Scientist: The target is a putative pterin-4-alpha-carbinolamine dehydratase from Actinomycetes.

Target sequence: MPELLSDAQIDEAMADLKDWRREGNTLRRTVEAYDFPTAIRILDAVAVETEKLGHHPDVDLRYKTLHFSLTTHSVGGLTVLDTELAHRIETAAGSYVRAHE

Starting minibinder: GPPPRIIRVEFEDDNLTDEEVADRLREALRKARAEGYDIVEIIFRSLKYLKVLLDVLLEGEPLLSPDDDDEDGPNYPPVRIKFANN

In silico complex, binder last:
Amino acid sequence: MPELLSDAQIDEAMADLKDWRREGNTLRRTVEAYDFPTAIRILDAVAVETEKLGHHPDVDLRYKTLHFSLTTHSVGGLTVLDTELAHRIETAAGSYVRAHE
Amino acid sequence: GPPPRIIRVEFEDDNLTDEEVADRLREALRKARAEGYDIVEIIFRSLKYLKVLLDVLLEGEPLLSPDDDDEDGPNYPPVRIKFANN
Repeated sequence: MPELLSDAQIDEAMADLKDWRREGNTLRRTVEAYDFPTAIRILDAVAVETEKLGHHPDVDLRYKTLHFSLTTHSVGGLTVLDTELAHRIETAAGSYVRAHE
Repeated sequence: GPPPRIIRVEFEDDNLTDEEVADRLREALRKARAEGYDIVEIIFRSLKYLKVLLDVLLEGEPLLSPDDDDEDGPNYPPVRIKFANN
């Protein structure tokens, strides 16, 4: 049973998640893919990680732009599941973003 | 401002065929564009139907035409993906 993170714990975790922002009880990340098929590949890769973790993001897909939102609904806030998922999203998405630099 | 107009499609179990799921998704996307909805919200129970959604989105790429006059948004409404047991 995951427990809510304190504000200090969240700030510490966010130090390693520099492209993420906190909005209340939600962590948010916007990823603009190179093109629409790449955005779909990112989603597919993220889905694999969410299955492994048993924790899923909310995702808004707008053409080639992905907006990820993370929270643990069962406890009404942010937990280690959210910070771990953020790291997994970075790993999954980063290979596709860096391949087009 | 006013709340967004949302079409919601929820898949509560895995008892539909891939074609049945695809048909529901295609109709929701078509309706959202035709009637000017702001968001298509899709709620899955598992990853099984997510792959069907991604395939439908790729085949529907002609519906994603750039809008020369709209710097704030695409011709394609946002697709919001949620999982019922998060």

All structures and outcomes here are computed, not measured, and real binding may differ.

Does L58->G/I81->V loosen the binder's hold on the target?

Colleague: Yes, the predicted hold is far weaker. L58, on the binder's second helix, rests against the target's F36, P37 and I40, and glycine gives up that hydrophobic patch. On the binder's third strand, V81 keeps the backbone hydrogen bond to the target's V59. The lost leucine seems the likelier cause, but the two changes come together.

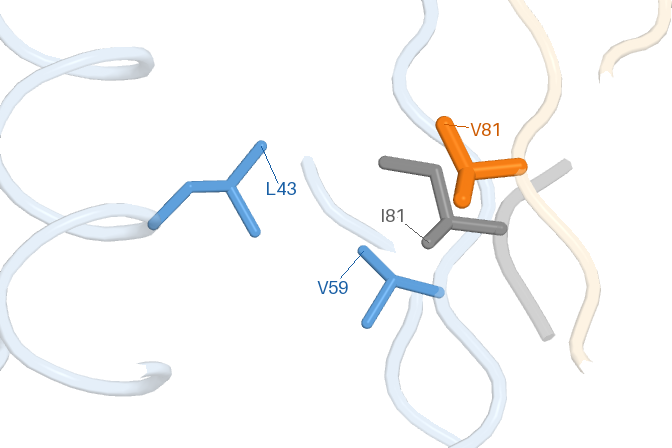
I81->V beside the target's L43 and V59, with the old side chain gray, the new one orange and target residues blue. Here and below, any dashes link polar atoms that lie close in one sampled model; the text follows the consensus of the predictions, so the two can differ.

Scientist: Does the L47->F/L54->A mutant gain or lose affinity?

Colleague: It loses predicted affinity. The binder's helical L54 spans the target's I40, L43 and D44, whereas alanine reaches only D44. In a binder loop, F47 leaves the target's A47, keeps E51 and adds T50, G54 and H56. Those additions may not repay the lost helix packing.

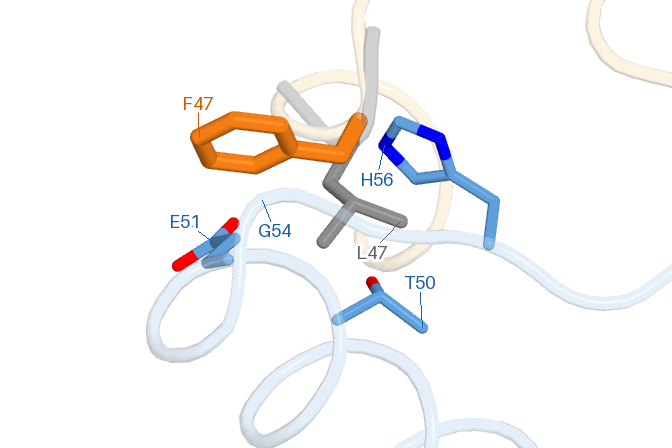
L47->F near the target's T50, E51, G54 and H56, with the old binder laid onto the new pose.

Scientist: How does V79->G affect the bound state?

Colleague: The modelled bound state is greatly destabilised. The binder's V79 pairs backbone to backbone with the target's L61, and the mutant has no reliable placement. Glycine could form the same bond, so I suspect its flexibility and missing side chain undermine the strand.

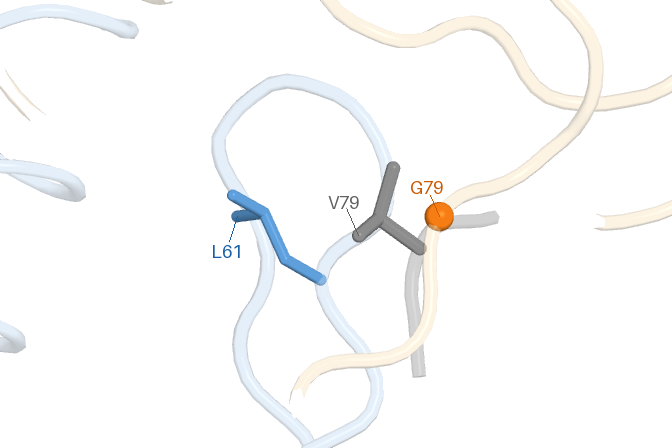
V79->G beside the target's L61.

Scientist: Does L57->F/I81->V match, exceed or fall short of the current lead?

Colleague: Its predicted binding falls far short. In the lead, helical L57 touches the target's I40 and I81 bonds to the target's V59 backbone. The mutant's position is too uncertain to read contacts from. Both mutants containing V81 fare badly, but neither isolates it.

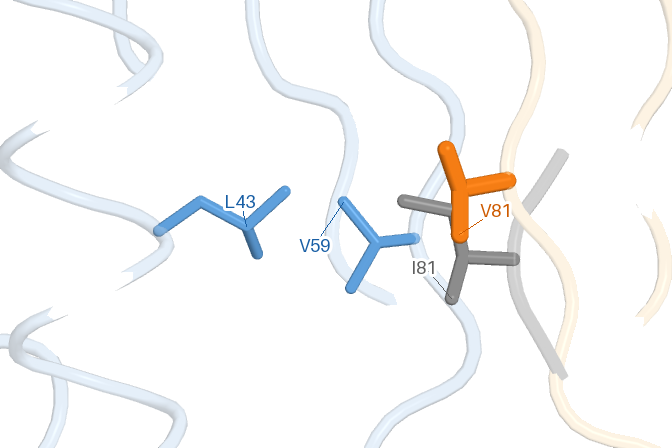
I81->V with the target's L43 and V59.

Scientist: Does R80->M give the target a stronger partner?

Colleague: No, a weaker one is predicted. R80, on the binder's third strand, forms a salt bridge with the target's D60. Methionine still lies against D60 but has no charge to offer it, which may matter in this design.

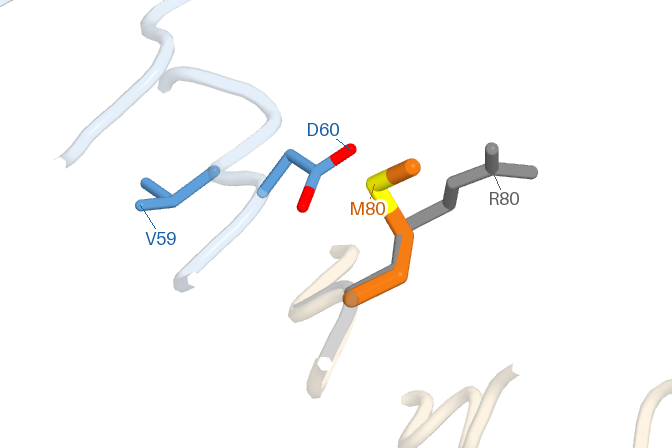
R80->M beside the target's V59 and D60.

Scientist: Would ordering I81->M/K82->E give me a better binder?

Colleague: No, a worse one is expected. M81 preserves the backbone bond to the target's V59, but E82 hardly reaches the target's D58, where lysine sits in the lead. The binder's L54 and L57 also lose the target's I40. Repulsion between the acids could contribute, as could the longer methionine shifting the helix.

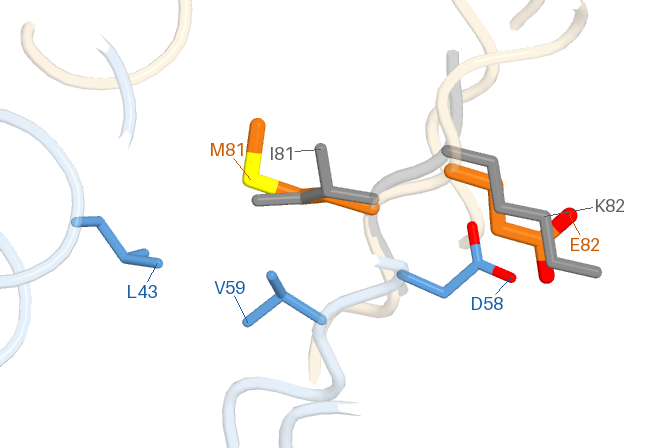
I81->M/K82->E near the target's L43, D58 and V59.

Scientist: Does P77->E reduce the hold?

Colleague: No, the computed hold is about the same. Neither residue at this binder loop position makes a lasting target contact. Neighbouring Y76 picks up the target's Y63 without evident benefit, so the starting design remains the current lead.

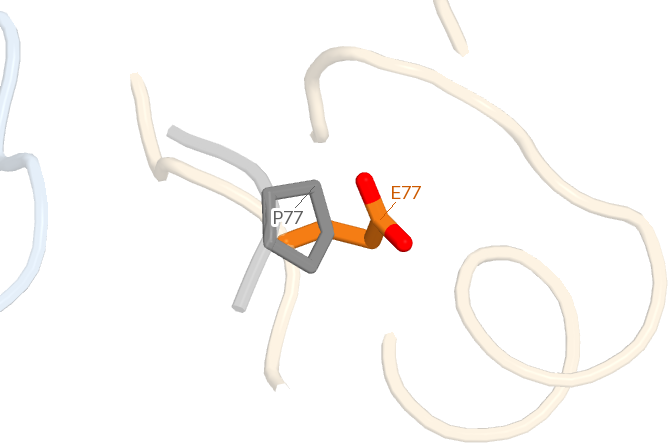
P77->E, with no target residue close enough to draw.

Scientist: Tell me whether L47->K/F83->L gains or loses affinity.

Colleague: It loses a great deal of predicted affinity. K47 stays against the target's E51 and trades A47 for H56, while L83, on the binder's strand, still meets the target's H56. The contacts don't explain so large a drop, though losing a hydrophobic side chain at 47 or an aromatic ring at 83 might.

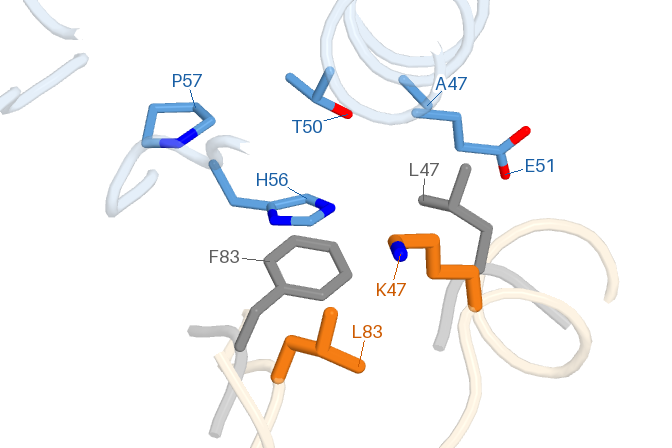
L47->K/F83->L among the target's A47, T50, E51, H56 and P57.

Scientist: How would you characterise the impact of G73->E/V79->H on the bound state?

Colleague: It is strongly destabilised in the prediction. Binder loop position 73 has no stable target contact either way. H79 loses the backbone bond to the target's L61, and the binder's K82 and N86 lose their packing against the target's D58 and H56, respectively. Together with V79->G, this suggests that strand-favouring valine supports the pairing, although E73 may contribute here.

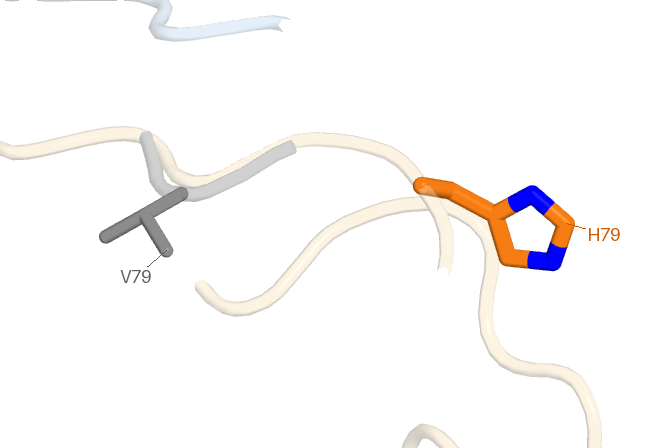
V79->H, with the old binder laid onto the new pose and no target residue near enough to draw.

Scientist: Does L54->Y retain the binding of the current lead?

Colleague: No, its modelled binding falls far short. Tyrosine still contacts the target's I40, L43 and D44, and even adds a hydrogen bond to the L43 backbone, so the contacts offer no explanation. Since the mutant with alanine here also fares worse, I infer that the site suits a medium-sized aliphatic side chain.

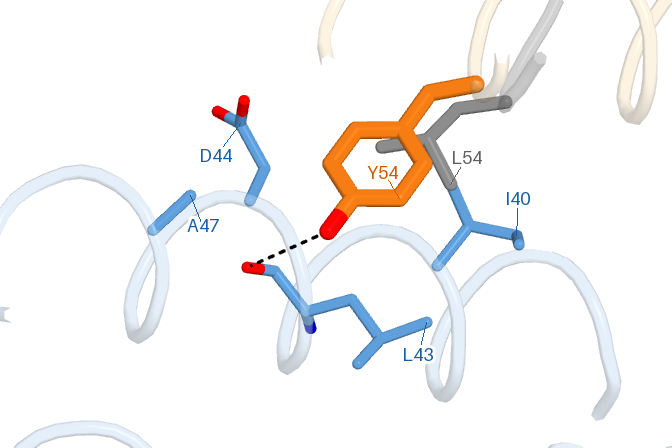
L54->Y against the target's I40, L43, D44 and A47.

Scientist: Is R80->T a stronger partner for the target?

Colleague: No, it is predicted to be weaker. Threonine replaces the salt bridge to the target's D60 with a hydrogen bond, and the binder's L47 slips off the target's A47. As with methionine, a neutral contact seems not to substitute for arginine in this setting.

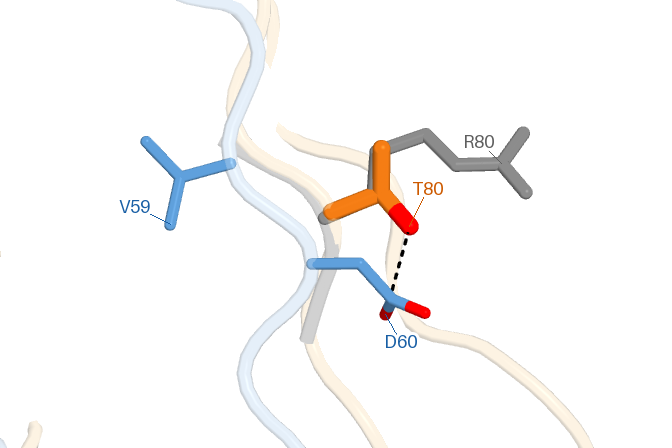
R80->T beside the target's V59 and D60.

Scientist: Would L50->F give me a better binder than I have now?

Colleague: Yes, a better one is predicted, and it becomes the current lead. L50, on the binder's second helix, only grazes the target's A47. Phenylalanine settles against both L43 and A47, probably covering hydrophobic surface that leucine leaves open. Elsewhere, the binder's E61 gains a hydrogen bond to the target's Y63 and the binder's P66 meets the same ring, while L58 loses the target's F36.

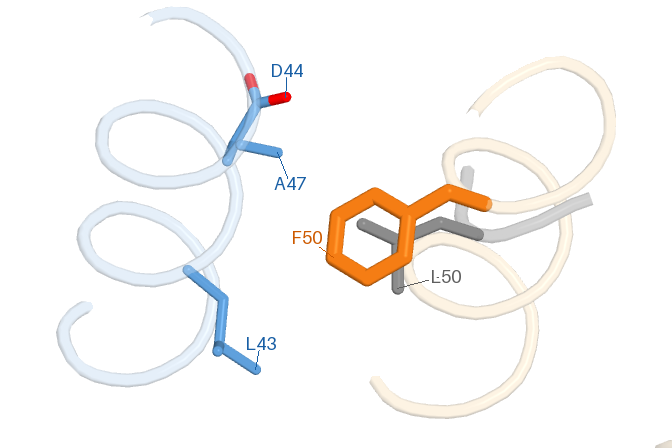
L50->F near the target's L43, D44 and A47.

Scientist: With F50 carried forward, does S65->E/K82->N reduce the hold?

Colleague: Yes, the predicted hold is reduced. E65 loses serine's light touch on the target's Y63, and the binder's E61 and P66 let go of that tyrosine too. N82 hydrogen bonds to the target's D58 but lacks lysine's complementary charge. Either change could be responsible.

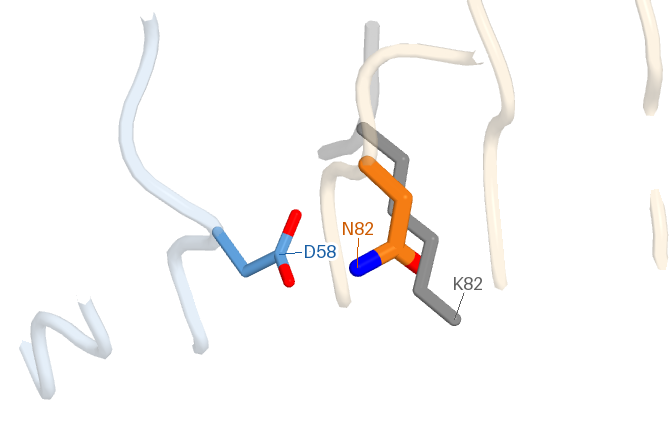
K82->N beside the target's D58.

Scientist: Does F50->W/N86->Y gain or lose affinity?

Colleague: It loses computed affinity. W50 still covers the target's L43 and A47. The binder's terminal N86 hydrogen bonds to the target's H55 and the backbone of H56, whereas tyrosine finds no lasting contact. The binder's E61 and P66 also lose the target's Y63. The missing terminal bonds are a plausible cause, but tryptophan's bulk can't be excluded.

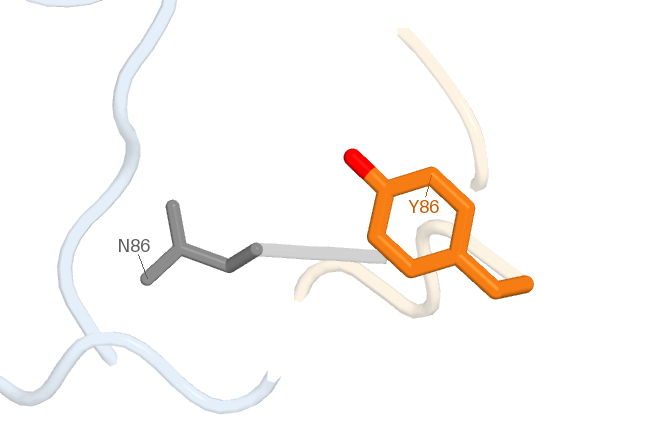
N86->Y, with the old binder laid onto the new pose and no target residue within drawing range.

Scientist: What does E27->A/P78->G do to the bound state?

Colleague: The modelled bound state is stabilised, making this the current lead. Position 27, on the binder's first helix, has no steady contact with the target before or after. P78 leans on the target's R62, while glycine only brushes L61 and R62. However, the binder's Y76 gains a backbone hydrogen bond to R62, and R80 makes its salt bridge to the target's D60. Removing proline's constraint may let the strand settle, though neither change is tested alone.

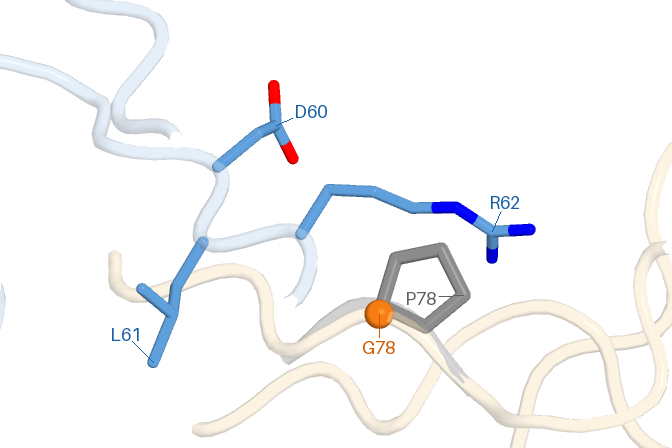
P78->G near the target's D60, L61 and R62.

Scientist: Does R80->A retain, exceed or fall short of that lead's binding?

Colleague: It roughly retains the predicted binding, and the lead stays as it is. Alanine gives up the salt bridge to the target's D60, and the binder's Y76 loses the target's R62, so the contacts don't account for the tie. Methionine and threonine both hurt in the starting design, so the cost of replacing arginine may depend on the substitute or on the surrounding interface.

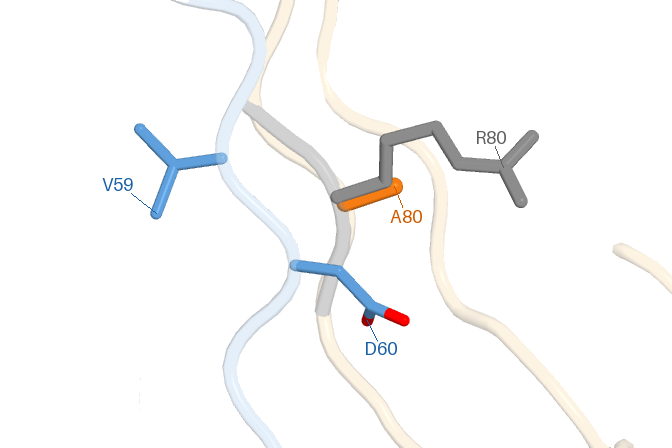
R80->A beside the target's V59 and D60.

Scientist: Which design ranks best overall?

Colleague: The one carrying E27->A/L50->F/P78->G. It is predicted to bind far better than the start, with a confidently modelled interface.

Its sequence: GPPPRIIRVEFEDDNLTDEEVADRLRAALRKARAEGYDIVEIIFRSLKYFKVLLDVLLEGEPLLSPDDDDEDGPNYPGVRIKFANN

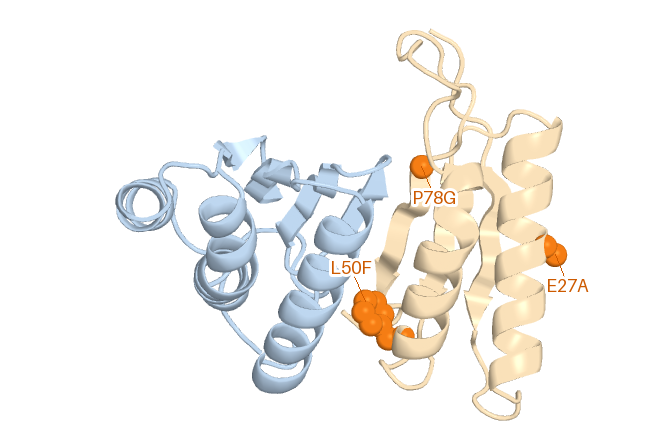
The whole final complex, with the target pale blue, the binder pale orange and side chains that differ from the start as orange spheres.

Scientist: What does this target want from a binder?

Colleague: The predictions favour a hydrophobic helix face beside a paired strand. On the helix, the binder's F50, L54, L57 and L58 cover the target's P37, I40, L43 and A47, with K51 forming a salt bridge to the target's D44. Position 50 prefers phenylalanine to leucine, while 54 does best with leucine and poorly with tyrosine.

On the strand, they favour beta-branched V79 and I81, whose backbones pair with the target's L61 and V59. Glycine suits 78, at least alongside A27, but should be avoided at 79. The binder's basic R80 and K82 complement the target's D60 and D58, though alanine can replace R80 in the final design. Near the target's H55 and H56, the best design keeps aromatic F83 and hydrogen-bonding N86.

Mutants altering binder positions 47, 57, 58, 81, 82, 83 or 86 all rank lower, but only in paired changes, so the case for keeping each is less certain.